The target was an HTH arsR-type domain-containing protein from Bacillota, or possibly one domain of it: MEVKTDAHKAYMIQKAQLIKAMAHPIRLCVLDELIQNGEKNVSQINDCMGVSQSNLSQHLSKLRDLGIVESTKLGNQIYYRCEREDVIAIVNVIMRGER

The starting binder was an antibody Fv: VH: EVQLVESGGGLVQPGGSLRLSCAASGLILKDQIIRWVRQAPGKGLEWVSLIIGERNIQYADSVKGRFIISRHNSKNILYLQMNSLRAEDTAVYFCARSEAGGALGVWGQGTAVTVSA VL: DIQLTQSPSFLSASVGDRVTITCRASQGIEDYLAWYQQKPGRAPKLLIYAASNLQSGVPSRFSGSGSGTVFTLTISSLQPEDFATYYCQQRILYRITFGQGTKLEIK

Structure prediction before any mutation:
Amino acid sequence: MEVKTDAHKAYMIQKAQLIKAMAHPIRLCVLDELIQNGEKNVSQINDCMGVSQSNLSQHLSKLRDLGIVESTKLGNQIYYRCEREDVIAIVNVIMRGER
Amino acid sequence: EVQLVESGGGLVQPGGSLRLSCAASGLILKDQIIRWVRQAPGKGLEWVSLIIGERNIQYADSVKGRFIISRHNSKNILYLQMNSLRAEDTAVYFCARSEAGGALGVWGQGTAVTVSA
Amino acid sequence: DIQLTQSPSFLSASVGDRVTITCRASQGIEDYLAWYQQKPGRAPKLLIYAASNLQSGVPSRFSGSGSGTVFTLTISSLQPEDFATYYCQQRILYRITFGQGTKLEIK
Repeated sequence: MEVKTDAHKAYMIQKAQLIKAMAHPIRLCVLDELIQNGEKNVSQINDCMGVSQSNLSQHLSKLRDLGIVESTKLGNQIYYRCEREDVIAIVNVIMRGER
Repeated sequence: EVQLVESGGGLVQPGGSLRLSCAASGLILKDQIIRWVRQAPGKGLEWVSLIIGERNIQYADSVKGRFIISRHNSKNILYLQMNSLRAEDTAVYFCARSEAGGALGVWGQGTAVTVSA
Repeated sequence: DIQLTQSPSFLSASVGDRVTITCRASQGIEDYLAWYQQKPGRAPKLLIYAASNLQSGVPSRFSGSGSGTVFTLTISSLQPEDFATYYCQQRILYRITFGQGTKLEIK
């Protein structure tokens, strides 16, 4: 498909929205947890920044609504995971500098 | 453009060890969800192992404690170290990359492992 | 783990036939299901992802449907190259599972 000015503009907006969604200490910590330590429900996610499960659930819902994480009801629990390669790559770059 | 090529299969005795390799081109393995999948002769597909990032490593119960998945980032090669091999580990081993949404869109051609006295 | 049961396990059909293969999950998996085709001595080939989306390069005679626990793969007019084994696969967690397979043979 030929890239037009409107399509390029929409692409930049989409990428900026991704970065904006990740630019939060809790959400970045949650993404790293799901990437590095596997799929988890809310109670299994490592305590990021000492927040309540209610607060954590709101951040997870935001990431899911933006298509950054996926959630699946398995039995009576909801499990989250991150499968987007662009997100995985960004988190790897950011966290690799901390190694 | 994107390719996965497995190697290192062969004939090995029960209790032996073998290391499989999966060389990748057209993608960066550390940024992907990569899985090993095997298929015993005349049988179906069985997931074996996965690696995501640095530490997210998971194994099927049938191989846990005996197989070790690892990745050499600068060489862009995935490994499967198989120890304490058993006859039931006889299979063709594939590496496969998950695309967005978890479906396996890129597969290697497989490497055959035979565990026999 | 989520069990996937395919039916039938074995299917005999003629060129030109319409065939349907069913995959049943032991619990709801929404649309997180993929279908693969595998010929002897070859790697599996992705046909359908997200229950109903046709993978690029796959002929339009292949279609998928279903959600929740019951899914179908349909081949509308069977061609000689379609005789193969077909697998369903769920992916609602990082760990995945496959159905036992359906072997489609020439009648």

The site comprised the target's Ile35 to Glu39, where a helix runs into a loop, strands bearing Glu70 to Leu74, Tyr79 and Arg81, and a loop and helix from Glu83 to Asn92. Heavy-chain CDR-H2 met the first region, light-chain CDR-L3 the strands, and heavy-chain CDR-H1 and CDR-H3 the third. Numbering is sequential along each chain. All structures and binding effects were computed, and none was measured.

The first candidate, heavy-chain Q58K, was expected to help and became the running best. Glutamine had hydrogen-bonded to target Glu39, whereas lysine reached the backbone of target Asn37. A positive charge plausibly suited this acidic neighbourhood. Meanwhile, light-chain Glu30 and Tyr32 gained contacts with the target's strands, and CDR-L3 lost some hydrogen bonds.

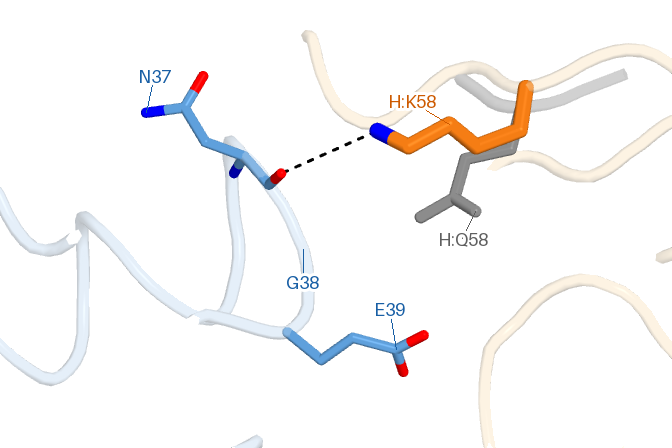
Heavy-chain Q58K, with the old side chain gray, the new one orange, and target Asn37, Gly38 and Glu39 blue. Throughout, dashed lines are the polar contacts of just the one model drawn; only those that persist from model to model count as bonds in the text.

Heavy-chain G53L was expected to hurt badly. The CDR-H2 glycine had only grazed target Gln36, and with leucine the binder could not be placed reliably. The loop may have needed glycine's small size or backbone freedom.

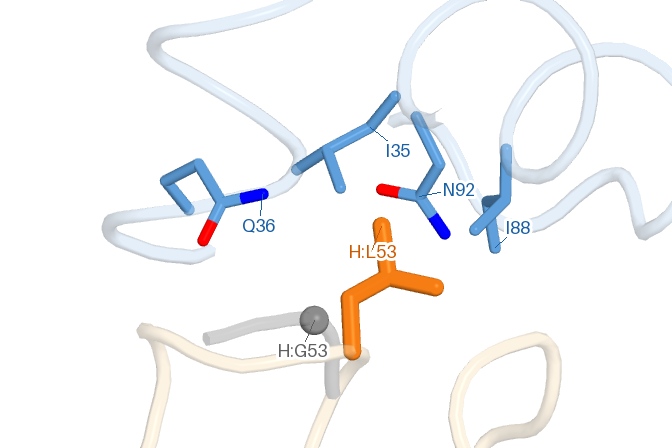
Heavy-chain G53L, overlaid on the earlier pose near target Ile35 and Gln36.

Together, heavy-chain K30L and light-chain Y32W were expected to help, and both were kept. Leucine preserved a backbone hydrogen bond to target Asn92 and added packing against it. Tyrosine had hydrogen-bonded to target Glu70 and rested on Thr72; the broader tryptophan covered both and hydrogen-bonded to Thr72. Either swap, or both, could have supplied the gain.

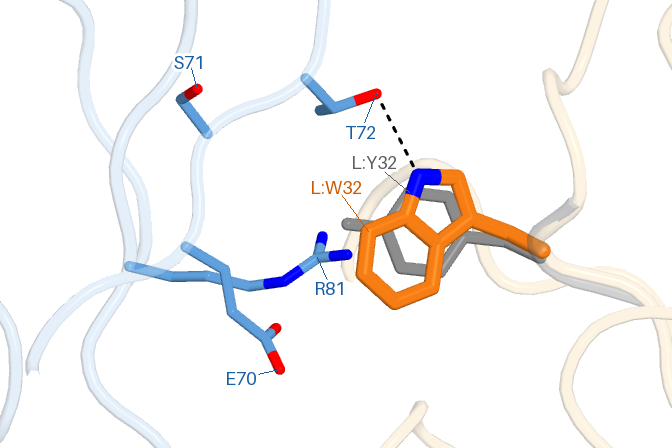
Light-chain Y32W beside target Glu70 and Thr72.

Light-chain I92L was expected to hurt severely. Isoleucine had nestled against target Thr72 and Leu74 while its backbone bonded to target Arg81, but the leucine version had no dependable pose. Merely moving a side-chain branch may have spoiled the fit to the strands.

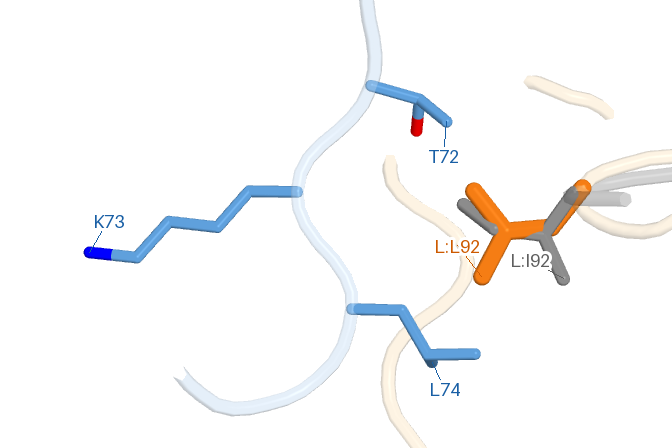
Light-chain I92L, overlaid on the earlier pose near target Thr72 and Leu74.

Pairing heavy-chain L30I with light-chain L93P was expected to hurt greatly, and no convincing complex emerged. The heavy-chain leucine had contacted target Asn92, and the light-chain leucine target Glu39, Leu74 and Tyr79. Proline restricts the backbone and might have distorted CDR-L3, but the swaps were not separated.

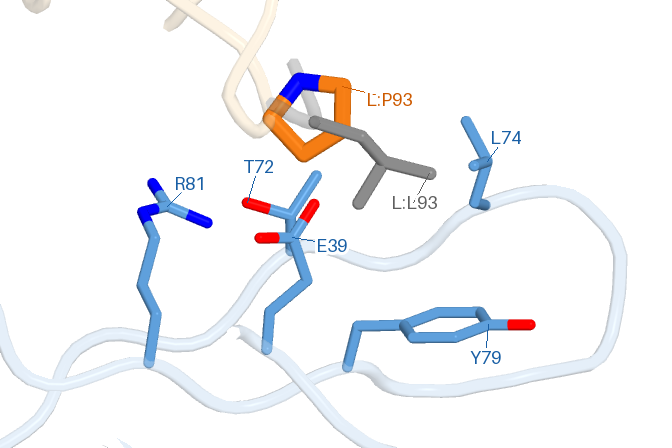
Light-chain L93P with target Glu39, Leu74 and Tyr79.

Light-chain E30Q was expected to make little difference and was not kept. Glutamine retained the hydrogen bond to the backbone of target Lys73 but gave up glutamate's bond and packing with target Thr72, suggesting that these were dispensable.

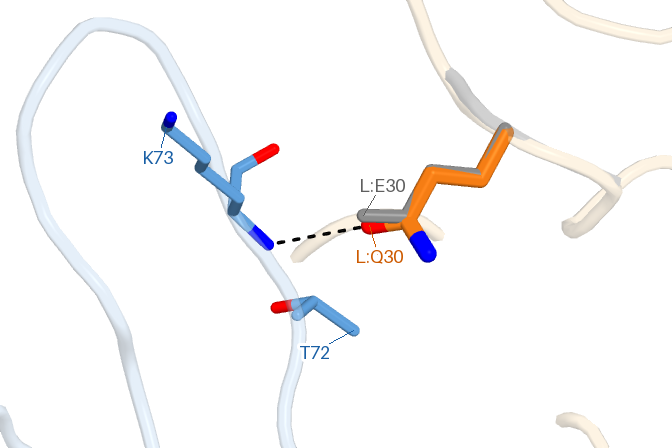
Light-chain E30Q beside target Thr72 and Lys73.

The heavy-chain K58Y candidate was expected to hurt. Tyrosine traded lysine's bond to the target Asn37 backbone for packing on Gly38 and a bond to the Glu39 backbone. Light-chain Glu30 and Trp32 also lost their hydrogen bonds to target Thr72. Lysine's advantage over both glutamine and tyrosine was consistent with a preference for positive charge.

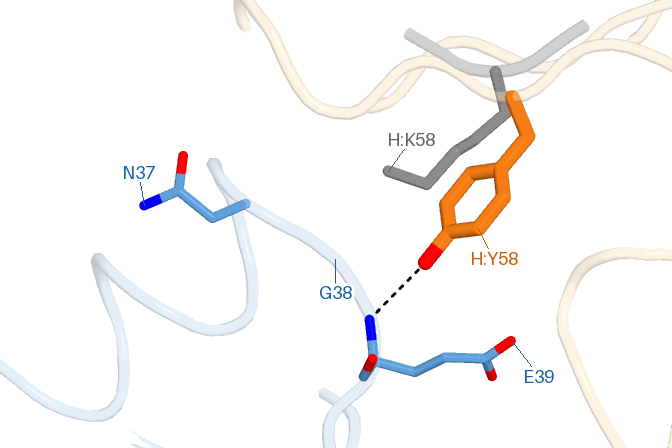
Heavy-chain K58Y near target Asn37, Gly38 and Glu39.

Heavy-chain N56D with light-chain E30L was expected to hurt badly. Asparagine had hydrogen-bonded to the backbones of target Ile35 and Gln36, and glutamate to target Thr72 and the Lys73 backbone. Both swaps altered hydrogen-bonding groups, but the new pose was too uncertain to show what was lost.

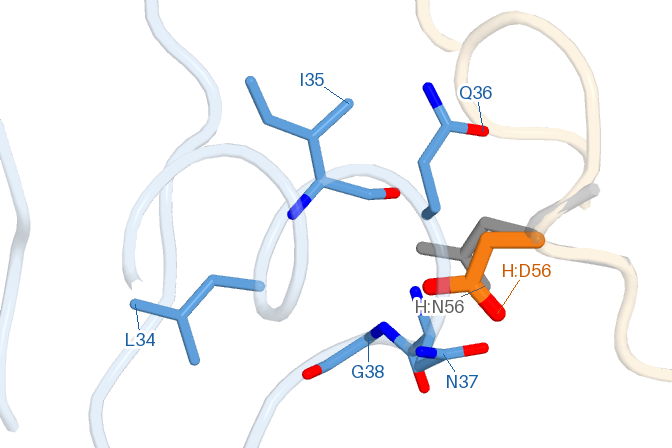
Heavy-chain N56D, overlaid on the earlier pose along target Leu34 to Gly38.

Combined instead with light-chain G28A, heavy-chain N56D was again expected to hurt greatly. Aspartate held on to target Gln36 but exchanged the bond to the Ile35 backbone for one to Gly38. Alanine, like glycine, only brushed target Leu74. Suspicion fell on the shared N56D, since a carboxylate cannot donate a hydrogen bond to a backbone carbonyl as an amide can, although that swap was never tested alone.

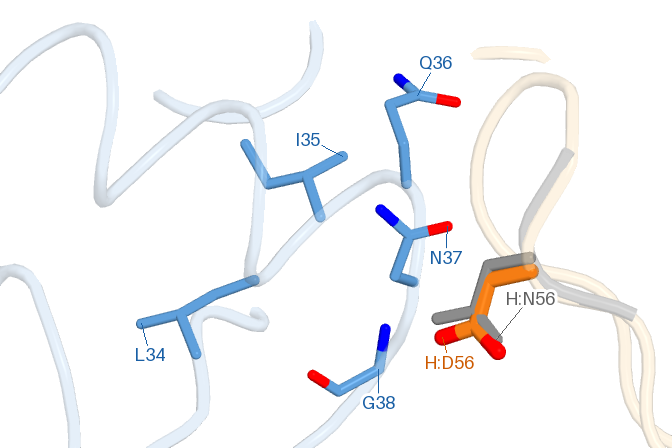
Heavy-chain N56D with target Ile35, Gln36 and Gly38.

Heavy-chain E54R was expected neither to help nor to hurt, so the running best stood. The backbone hydrogen bond to target Gln36 survived, and arginine added packing there. A contact made through the backbone probably explained the tolerance of a charge reversal.

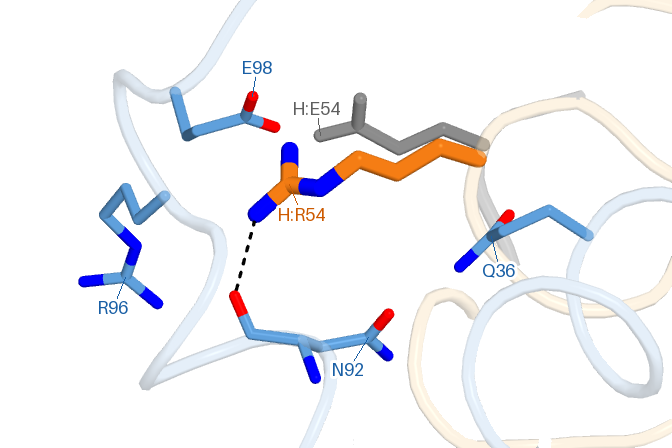
Heavy-chain E54R near target Gln36, Asn92 and Arg96.

Little change was expected from heavy-chain G101H, which was set aside. Glycine had scarcely reached target Glu70, and histidine found no lasting partner, so the added bulk apparently went unused.

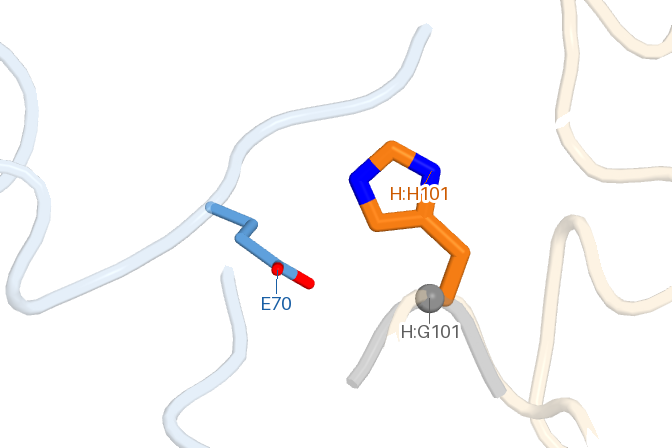
Heavy-chain G101H and target Glu70.

Heavy-chain D31F plus light-chain Q27I was expected to be about neutral, and neither was retained. Phenylalanine kept the packing on target Ala89 and reached Val93, but lost aspartate's hydrogen bond to Asn92, perhaps an even trade. Light-chain position 27 stayed at the fringe of target Leu74.

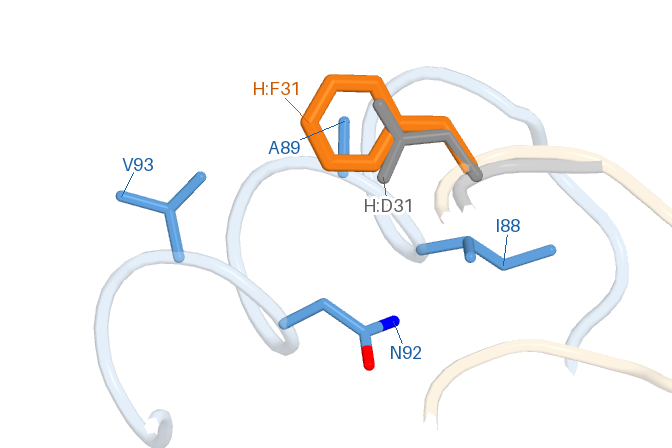
Heavy-chain D31F beside target Ala89, Asn92 and Val93.

A candidate carrying heavy-chain E54V and light-chain R91Y was expected to hurt severely and gave no trustworthy pose. The glutamate had bonded to target Gln36 through its backbone, while the arginine had formed a salt bridge with target Glu83, despite lying near target Arg81. Losing that bridge seemed the likelier cause, given the tolerance of E54R, though branched valine could also have strained CDR-H2.

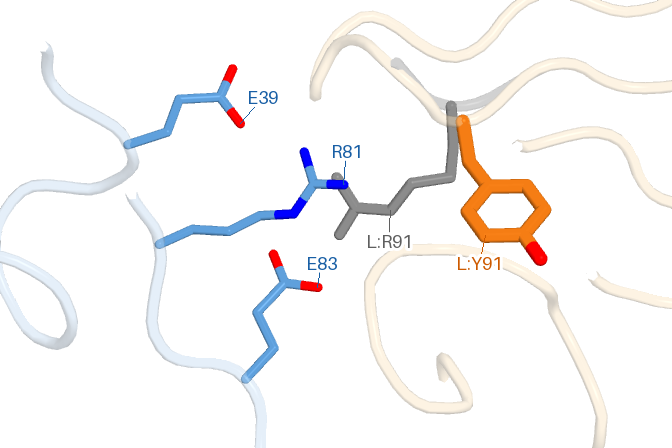
Light-chain R91Y, overlaid on the earlier pose near target Glu39, Arg81 and Glu83.

Heavy-chain E54Y and R55L together were expected to leave binding much the same and were dropped. Both positions kept their backbone bonds to target Gln36, and leucine packed there as arginine had. Tyrosine additionally reached target Asn92, Arg96 and the Glu98 backbone, while heavy-chain Leu30 shifted its packing from target Asn92 to Arg99. The wider footprint brought no predicted benefit.

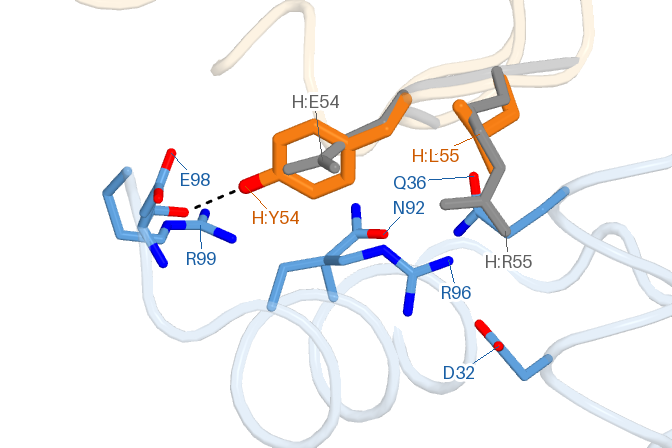
Heavy-chain E54Y and R55L with target Gln36, Asn92, Arg96 and Glu98.

Heavy-chain D31N was expected to help and joined the running best. Asparagine packed against target Ala89 and hydrogen-bonded to Asn92 just as aspartate had, so the contacts did not explain the gain. Shedding negative charge near an acidic site may have paid off provided the hydrogen bond remained, a condition phenylalanine had not met.

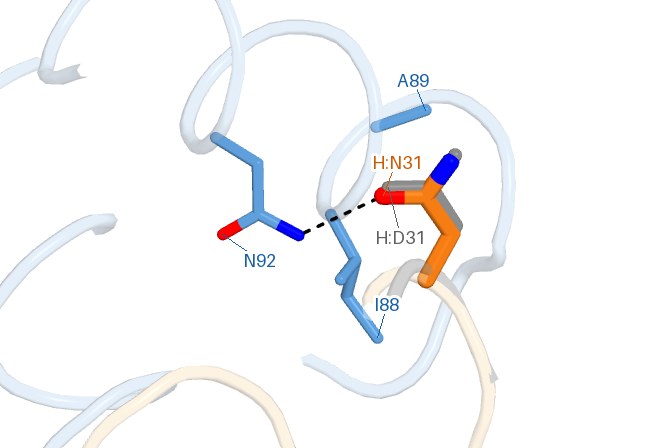
Heavy-chain D31N beside target Ile88, Ala89 and Asn92.

No clear change was expected when heavy-chain E54Y accompanied light-chain Y94S, and neither was carried forward. The new tyrosine gave up a salt bridge with target Arg99 for packing on Gln36, Asn92, Arg96 and Gly97. Serine kept the backbone bond to target Glu39 and replaced ring packing there with another hydrogen bond. These exchanges may have been minor, or may have cancelled.

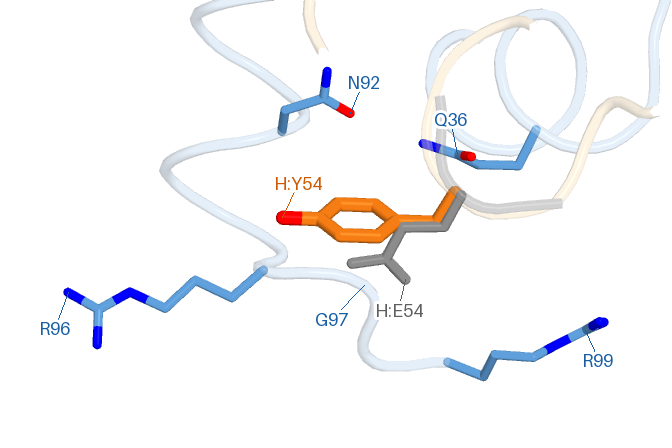
Heavy-chain E54Y near target Gln36, Asn92, Arg96 and Arg99.

The heavy-chain I52G swap was expected to help and was adopted. Isoleucine had only skimmed target Ile35, Gln36, Glu83 and Ile88, and glycine made no persistent contact itself. However, heavy-chain Gly53 and Arg55 gained backbone-to-backbone hydrogen bonds with target Ile35 and Gln36, respectively, and Arg55 also bonded to target Asn37. Removing the side chain probably let CDR-H2 settle closer, outweighing the contacts that heavy-chain Leu30 and Ile33 lost with target Asn92 and Ile88.

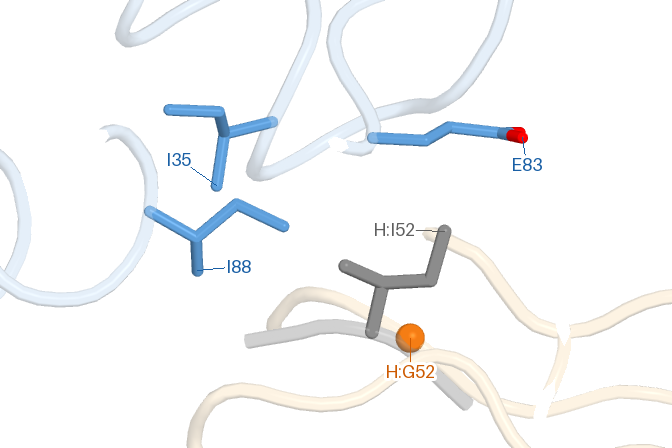
Heavy-chain I52G with target Ile35, Glu83 and Ile88.

That candidate was the overall best, predicted to bind far better than the start. It carried heavy-chain K30L, D31N, I52G and Q58K with light-chain Y32W: VH: EVQLVESGGGLVQPGGSLRLSCAASGLILLNQIIRWVRQAPGKGLEWVSLIGGERNIKYADSVKGRFIISRHNSKNILYLQMNSLRAEDTAVYFCARSEAGGALGVWGQGTAVTVSA VL: DIQLTQSPSFLSASVGDRVTITCRASQGIEDWLAWYQQKPGRAPKLLIYAASNLQSGVPSRFSGSGSGTVFTLTISSLQPEDFATYYCQQRILYRITFGQGTKLEIK

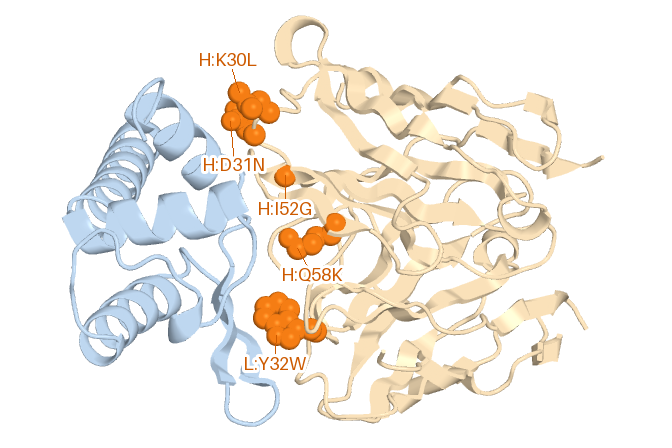
The whole final complex, with the target pale blue, the binder pale orange and side chains that differ from the start as orange spheres.

On the heavy chain, the predictions favored a CDR-H2 able to pair its backbone with target Ile35 and Gln36, with glycine at positions 52 and 53 and, probably, asparagine at 56. They also favored a neutral amide at 31, facing target Ala89 and Asn92, and lysine at 58, although its direct contact did not persist. Heavy-chain Gln32 and Arg97, never varied, held target Glu85.

On the light chain, the favored design laid Trp32, Ile92 and Leu93 over the target's strands, with Arg91 forming salt bridges to target Glu39 and Glu83.

The predictions argued against leucine at heavy-chain 53 or light-chain 92, and tyrosine at heavy-chain 58. Paired swaps gave less certain warnings against aspartate at heavy-chain 56, tyrosine at light-chain 91 and proline at light-chain 93. Larger side chains at heavy-chain 54 and 101 offered no clear gain. Overall, the predictions favored close backbone fit and suitable charge over simply touching more of the target.